# Side-chain replacements in a minibinder against a GM2 activator-like protein

The target is a ganglioside GM2 activator-like protein from the catshark genus Scyliorhinus. Its site combines hydrophobic side chains from strands, loops and helical segments with a strand edge available for backbone pairing.

Target sequence: MVLPLSITLLVIHLFHQIRTSNSLSWNVCNDNDSPIILNNFSIQPDPIKIPGTISIACSFYVNKSISLPKVEVAVQKKFLFWWKLPCINPKCTYDLCELLHLESSCVLNPGYLNFPQTTFDIPQSPLLSFWTAGEYNAKVHLKSNEVNVGCFDFYFNVET

Starting 64-residue minibinder: MASRRVRFKFEKDDDGKWTLKATVTRDGKETRTFTEPDLDPDGLLLNAFVLIAFIPVFAQAIDS

Modelled complex:
């Protein structure tokens, strides 16, 4: 009895650790010459719960002055295989200067950009189904004047 | 530092199409609103990284 219980608790503990280690992961894409580098990115809760409250903190390093980039996002979801999600309104490319309604200078200065924890409230979509829960990959390309200035690859899980 | 909160809301516009509205609040006061028109509500996660990860980054870059 003691041995089976100890094994059972160990298996439960290891299984729990495996489930929690299916957490957010990120890396810089293969091109390491980019002037914008992601140093740290954290998200809570992990996995992400929708609807719900999400807290994000991150930091970047910028090695030179660059015009505020356009953001290209390619999202994939795992249904046995990785499947690209379509980019049909909203777009997968966003001009951050326009999105933020900036009136004048749209320039990133060199240095470290540390962004304190920010809370996001995400509602239940009227059309969201259990299809929203699952494993996701998001590849983010930053382009300034059509030149790649950053590339980040995120893996994360969503629950409903 | 000021507390930031971003709230997402689905609304129908005057044309009857779904839109995503993002409201930024600092210290409990609404400071900015962004609207993404003609949104497929099931695509919310497709936009999440643009709205969640990069809006605060570039807002700070301009404010500093």
């Amino acid at each position: 009895m003691v041995l089976p219980l100890s094994i059972t608790l160990l298996v439960i503990h290891l299984f729990h650790q495996i489930r929690t280690s299916n957490s957010l992961s990120w890396n810089v894409c293969n091109d390491n010459d980019s002037p914008i580098i992601l140093n740290n990115f954290s998200i809570q809760p992990d996995p992400i719960k929708i609807p719900g409250t999400i807290s994000i903190a991150c930091s970047f390093y910028v090695n030179k002055s660059i015009s505020l980039p356009k953001v290209e996002v390619a999202v994939q979801k795992k249904f046995l295989f990785w499947w690209k999600l379509p980019c049909i309104n909203p777009k997968c490319t966003y001009d951050l200067c326009e999105l933020l309604h900036l009136e004048s200078s749209c320039v990133l200065n060199p240095g470290y950009l540390n962004f304190p924890q920010t809370t996001f409230d995400i509602p239940q979509s009227p059309l969201l189904s259990f299809w929203t829960a699952g494993e996701y990959n998001a590849k983010v390309h930053l382009k300034s004047n059509e030149v790649n200035v950053g590339c980040f690859d995120f893996y994360f899980n969503v629950e409903t | 530092m000021a507390s930031r909160r971003v709230r997402f809301k689905f609304e129908k516009d005057d044309d009857g199409k779904w839109t995503l509205k993002a409201t930024v609040t600092r210290d409990g006061k609404e400071t900015r609103t962004f609207t993404e028109p003609d949104l497929d509500p099931d695509g919310l996660l497709l936009n999440a990284f643009v709205l969640i990860a990069f809006i605060p980054v570039f807002a700070q870059a301009i404010d500093s």

All structures are computed, and effects on binding are estimated from those models rather than measured.

At the start, the binder's first strand pairs with target T119 and D121, while its helix lays F49, F54 and F58 against hydrophobic residues. Each design modifies the parent sequence, meaning the best sequence up to that point.

## D42S

With D42S, the design is predicted to bind about as tightly as the parent sequence. Early in the binder helix, aspartate rests against target L127, whereas serine meets target F130. Removing the charge rearranges contacts without evident benefit, so D42 stays.

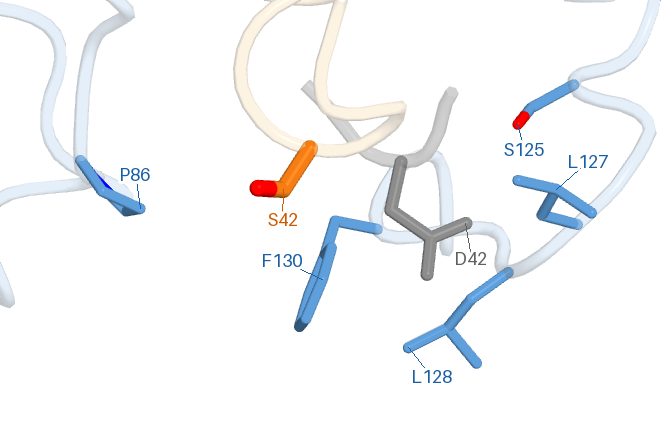
D42S near target L127 and F130, with the old side chain gray, the new one orange and target residues blue. The close-ups each come from a single predicted structure, whose polar contacts are dashed; only those that persist from model to model count as bonds in the text.

## L46N, I52V and F58M

Together, L46N, I52V and F58M leave predicted binding about the same. Along the helix, N46 sits closer to target V75, V52 trades target I122 for I56, and M58 trades target P69 for L100. These exchanges may be individually neutral or may cancel, and none is kept.

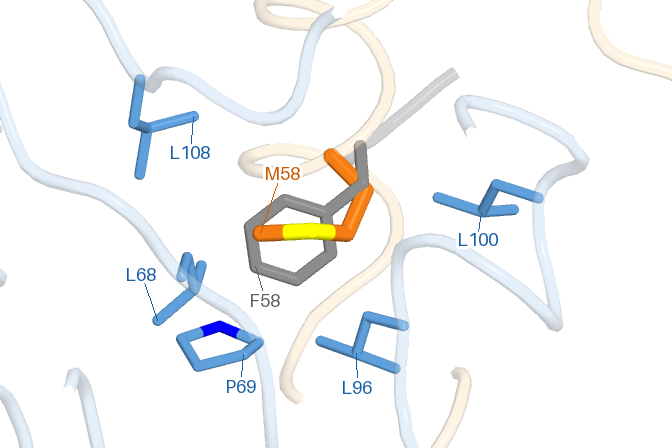
F58M among target P69, L96, L100 and L108.

## R4K and D42N

The design carrying R4K and D42N is predicted to bind more weakly and is dropped. In the parent sequence, R4 touches target T118 and pairs with the T119 backbone, while binder D42 touches target L127. The variant cannot be placed reliably, so contacts do not explain the cost of these conservative replacements.

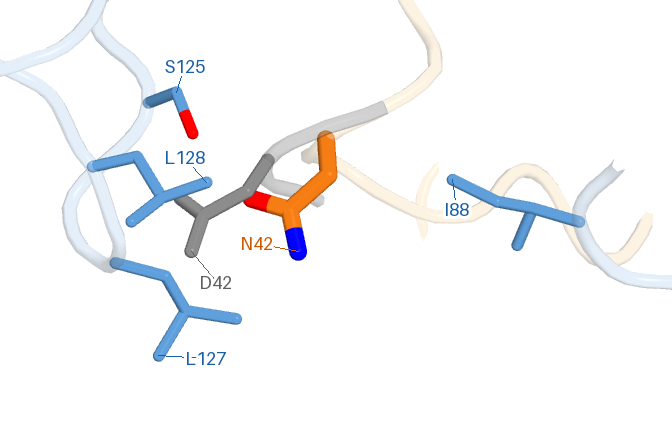
D42N with target I88, S125, L127 and L128.

## E36K and L46R

E36K with L46R makes little difference to predicted binding. On the third strand, position 36 moves from target Y94 to L99. In the helix, R46 replaces a loosely engaged leucine and hydrogen-bonds to the target backbone at V73, L85 and P86. The binder shifts and its R4 loses strand pairing, which may offset those gains. The parent sequence stands.

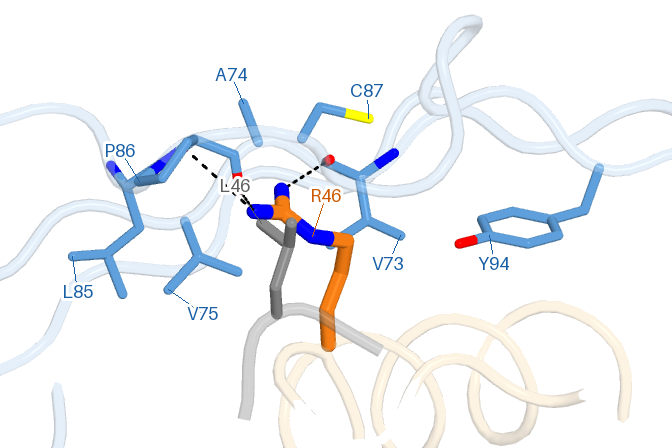
L46R beside target V73, V75, L85, P86 and C87.

## R4Y, L45M and P56S

Combining R4Y, L45M and P56S gives a design that is predicted to bind more tightly, and all three are carried forward. The binder shifts, with Y4 preserving the backbone bond to target T119. Flexible M45 reaches target I88, where leucine made only marginal contacts. S56 gives up proline's contact with target F120, but removing a proline may favor a regular helix. The contributions cannot be separated.

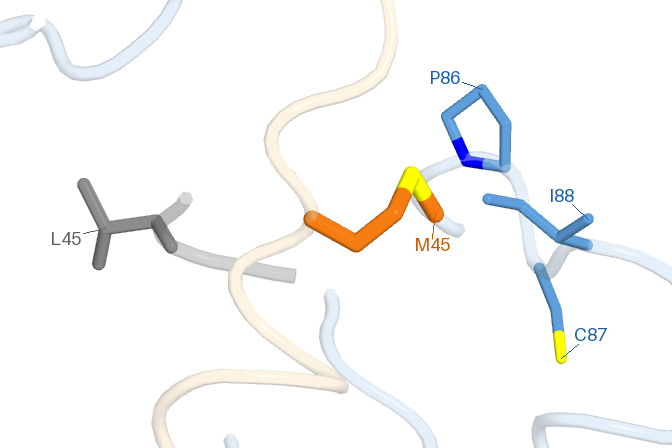
L45M near target P86, C87 and I88, with the old binder laid onto the new pose.

## R5S, R32F and F54D

With R5S, R32F and F54D, the binder is predicted to bind more weakly, and the set is discarded. No dependable complex emerges. The replacements remove the side chains that form a salt bridge with target D121, hydrogen-bond to target L100, and fill the space by target V71, V140, L142 and F152, respectively. Burying aspartate in that nonpolar space is plausibly costly, though it is not tested alone.

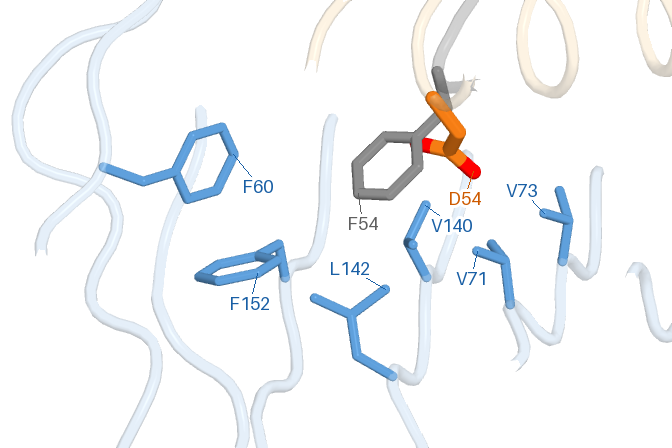
F54D among target V71, V140, L142 and F152.

## S64N

S64N leaves predicted binding essentially unchanged and is not adopted. Neither serine nor asparagine holds a steady target contact at the binder's C terminus. Elsewhere, binder N47 loses its hydrogen bond to target V75 without apparent penalty.

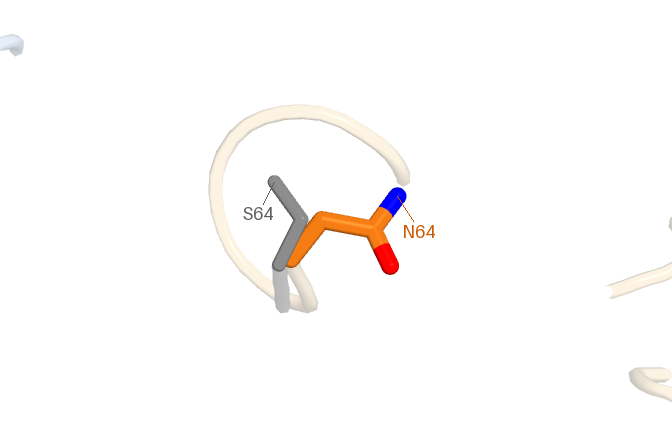
S64N, with no target residue close enough to be drawn.

## Y4E, F8Y and R32N

The combination of Y4E, F8Y and R32N is predicted to bind more weakly and is set aside. In the parent sequence, Y4 pairs with target T119, F8 lies against target F120, I122 and P123, and R32 reaches the backbone of target L100. A hydroxyl in nonpolar surroundings or a shorter hydrogen-bond donor could hurt, but the variant's placement is too uncertain to tell.

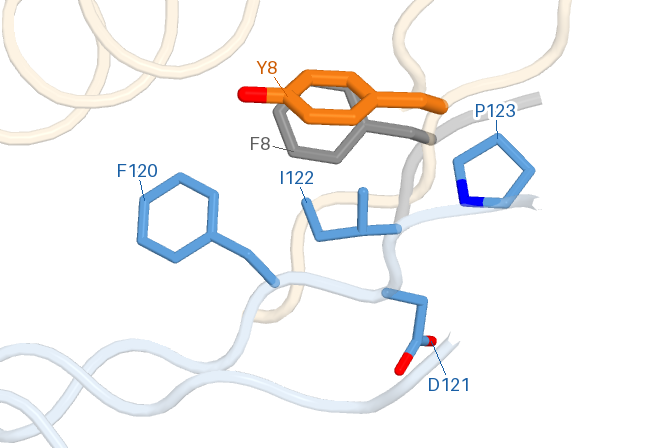
F8Y beside target F120, D121, I122 and P123.

## D42E

Predicted binding stays about level with D42E. Aspartate has no persistent partner in this parent sequence, and the longer glutamate finds none either. D42 is retained.

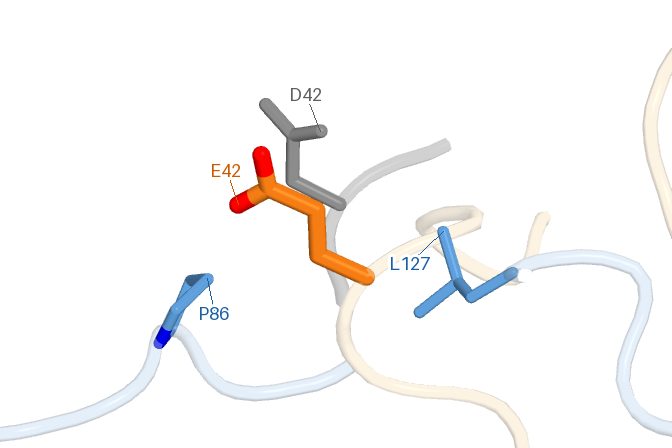
D42E near target P86 and L127, with the old binder laid onto the new pose.

## G43Q and A59I

After G43Q and A59I, the design is predicted to bind more tightly and becomes the parent sequence. Q43 hydrogen-bonds to the backbone of target C87, where glycine offered no lasting contact. Farther along the helix, I59 presses against target L100, which alanine only grazed. Both larger side chains appear to bridge gaps, and either or both may supply the gain.

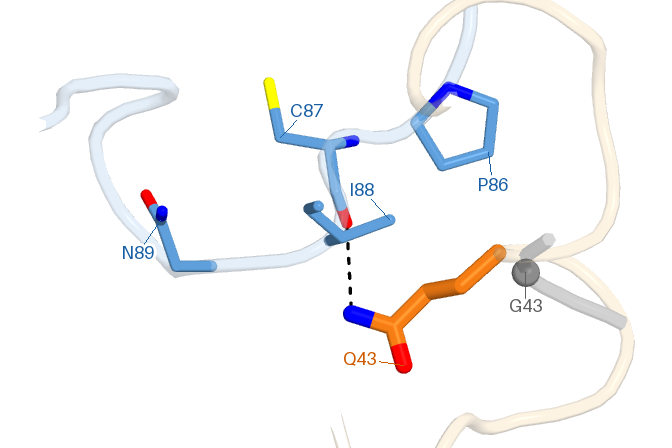
G43Q alongside target P86, C87, I88 and N89.

## F54L

F54L alone yields a design that is predicted to bind more tightly, so it is kept. Phenylalanine in the middle of the helix contacts target V140, whereas leucine meets target V71, Y94 and L99. The binder repositions, bringing its M45 to target I50 and its L46 to target V75. A smaller side chain that remains hydrophobic may let the helix seat better.

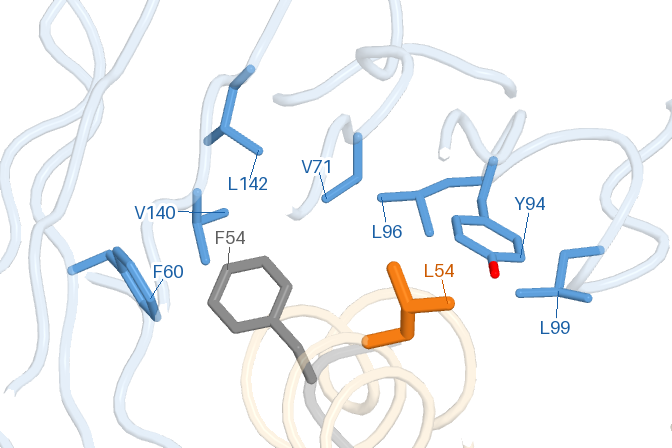
F54L among target V71, Y94, L99 and V140.

## F49Q, I52L and L54Y

The design with F49Q, I52L and L54Y is predicted to bind far more weakly and is rejected. Beforehand, F49 contacts target I50, Y136 and F156, I52 contacts target F120, and L54 contacts target V71, Y94 and L99. The variant has no trustworthy binding geometry. Polarity at position 49 and renewed bulk at 54 are both reasonable suspects.

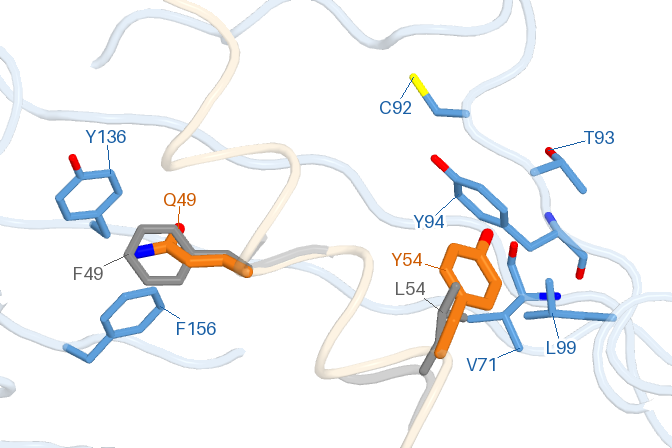
L54Y and F49Q with target V71, Y94, L99, Y136 and F156, the variant laid onto the earlier design's pose.

## F58I

With F58I, the binder is predicted to bind more weakly, so F58 remains. The ring reaches target P69, V71, L96 and L142, while isoleucine instead touches target L99 and L100. Binder F10 also loses target Q124 and S125. A short, beta-branched side chain may fit this helical position poorly despite being hydrophobic.

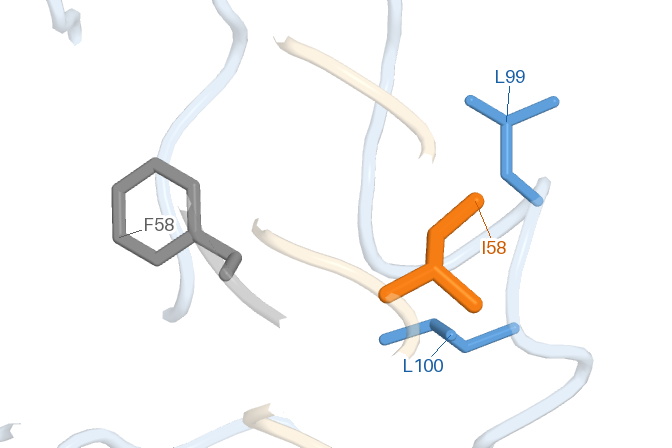
F58I beside target L99 and L100, with the old binder laid onto the new pose.

## F49L and I59T

Pairing F49L with I59T produces a design that is predicted to bind far more weakly, and neither is kept. Position 49 leaves target I50, Y136 and F156 for I122. Position 59 loses target F115 and only brushes target L100 as the binder shifts. Reduced hydrophobic packing at either position could be responsible.

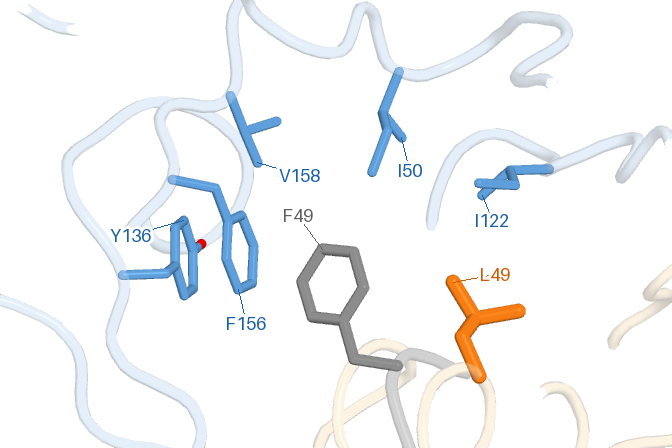
F49L with target I50, I122, Y136, F156 and V158.

## Q60L

The Q60L design is predicted to bind more tightly and takes over as the parent sequence. Near the end of the helix, glutamine touches target F115. Leucine keeps that contact and adds target F60 and L113, suggesting that this nonpolar patch suits a hydrocarbon better than an amide. Binder Y4 also gains a backbone bond with target Q117.

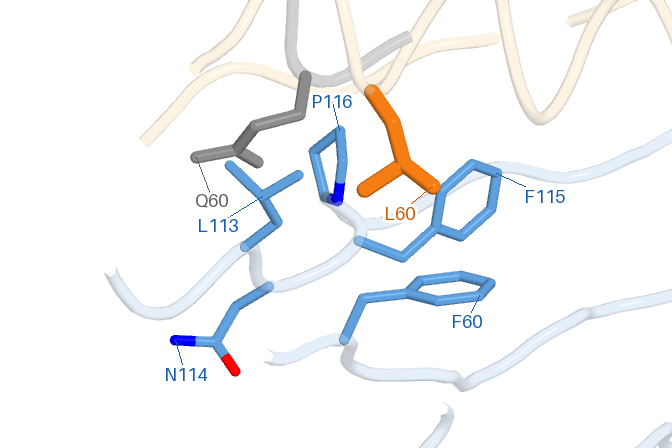
Q60L against target F60, L113 and F115.

## F58M

On its own, F58M gives a design that is predicted to bind more tightly, and it is carried forward. Both side chains touch target L100 here, so the contacts do not explain the gain. Unbranched methionine may adapt more easily than a ring or isoleucine. Its earlier appearance in a neutral combination involved different companions and a different parent sequence.

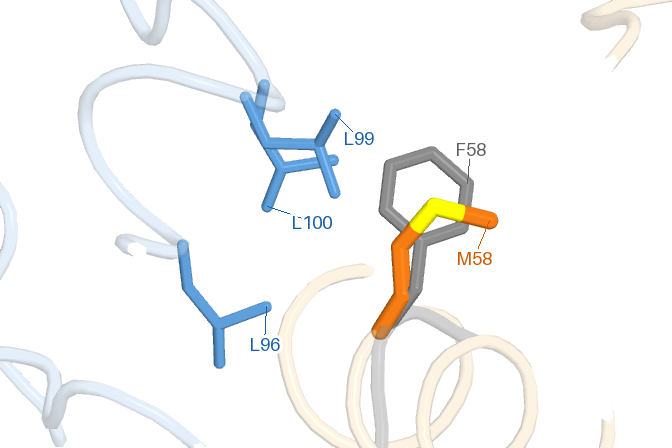
F58M near target L96, L99 and L100.

## D63A

With D63A, the design is predicted to bind far more weakly, so D63 stays. Both residues merely skim target P116 from the end of the helix, leaving no local explanation. The binder does shift: its Y4 loses the backbone bond to target Q117 and its F10 loses target Q124, while other contacts form. The aspartate's role may therefore be indirect.

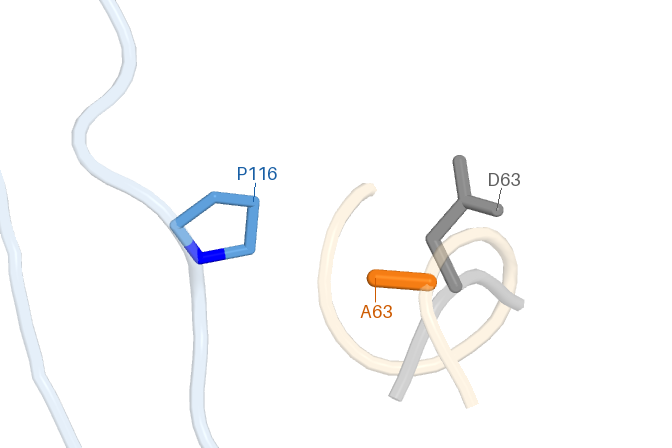
D63A next to target P116.

## D38G, L46G and S64N

The design combining D38G, L46G and S64N is predicted to bind more tightly, and all three are adopted. Loop position 38 has no steady target contact before or after. G46 largely surrenders leucine's packing with target V75, L85 and Y136, possibly making room for binder Q43 and N47 to engage target P86. N64 keeps contact with target L113 and adds a hydrogen bond to the N114 backbone. S64N alone was neutral in an earlier parent sequence, and no single replacement can be credited here.

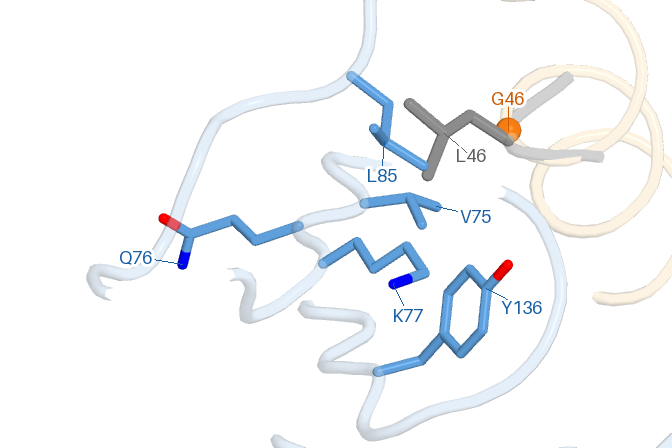
L46G near target V75, L85 and Y136.

## R5K

R5K has no appreciable effect on predicted binding, and the parent sequence is retained. Arginine on the first strand forms a salt bridge with target D121, while lysine makes only glancing contact with target T119. That salt bridge appears dispensable in this setting.

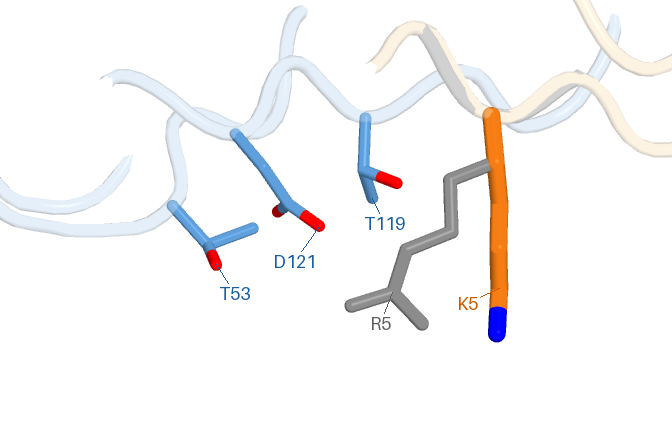
R5K with target T53, T119 and D121.

## The final design

The best design carries R4Y, D38G, G43Q, L45M, L46G, F54L, P56S, F58M, A59I, Q60L and S64N. It is predicted to bind far more tightly than the starting minibinder, and its interface is modelled with confidence.

Final sequence: MASYRVRFKFEKDDDGKWTLKATVTRDGKETRTFTEPGLDPDQLMGNAFVLIALISVMILAIDN

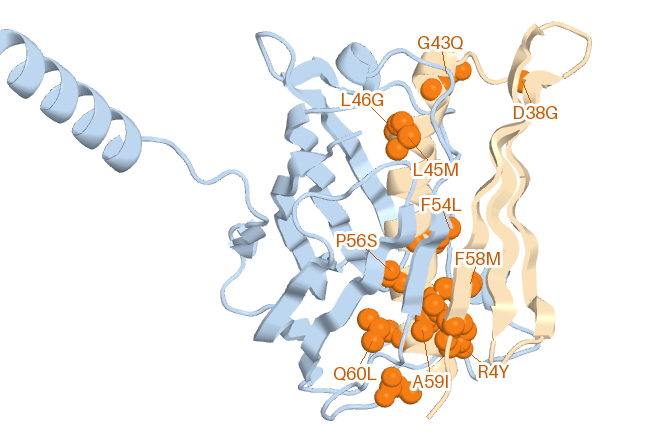
The whole final complex, with the target pale blue, the binder pale orange and side chains that differ from the start as orange spheres.

## What the target wants from a binder

The predictions favor a paired strand beside a largely hydrophobic helix. Binder Y4, V6 and F8 make backbone bonds along target Q117, T119 and D121, while binder F8, F10 and W18 cover the target stretch from F120 to P126.

On the helix, shape matters as well as hydrophobicity. Single replacements support leucine at 54 against target Y94 and L99, flexible methionine at 58 against target L100, and leucine at 60 against target F60, L113 and F115. Evidence from combinations is less direct. It favors an aromatic ring at binder 49, facing target Y136 and F156, along with methionine at 45, isoleucine at 59 and serine in place of proline at 56. Binder N47 and N64 supply amides that bond to target loop backbones. Binder position 42 tolerates serine or glutamate, and 46 accepts varied residues in combinations.

The predictions argue most directly against isoleucine at binder 58 and alanine at 63, where aspartate is preferred despite scant contact. Designs with glutamine or leucine at 49, or aspartate or tyrosine at 54, are also predicted to bind more weakly, although each carries other replacements that may share the blame.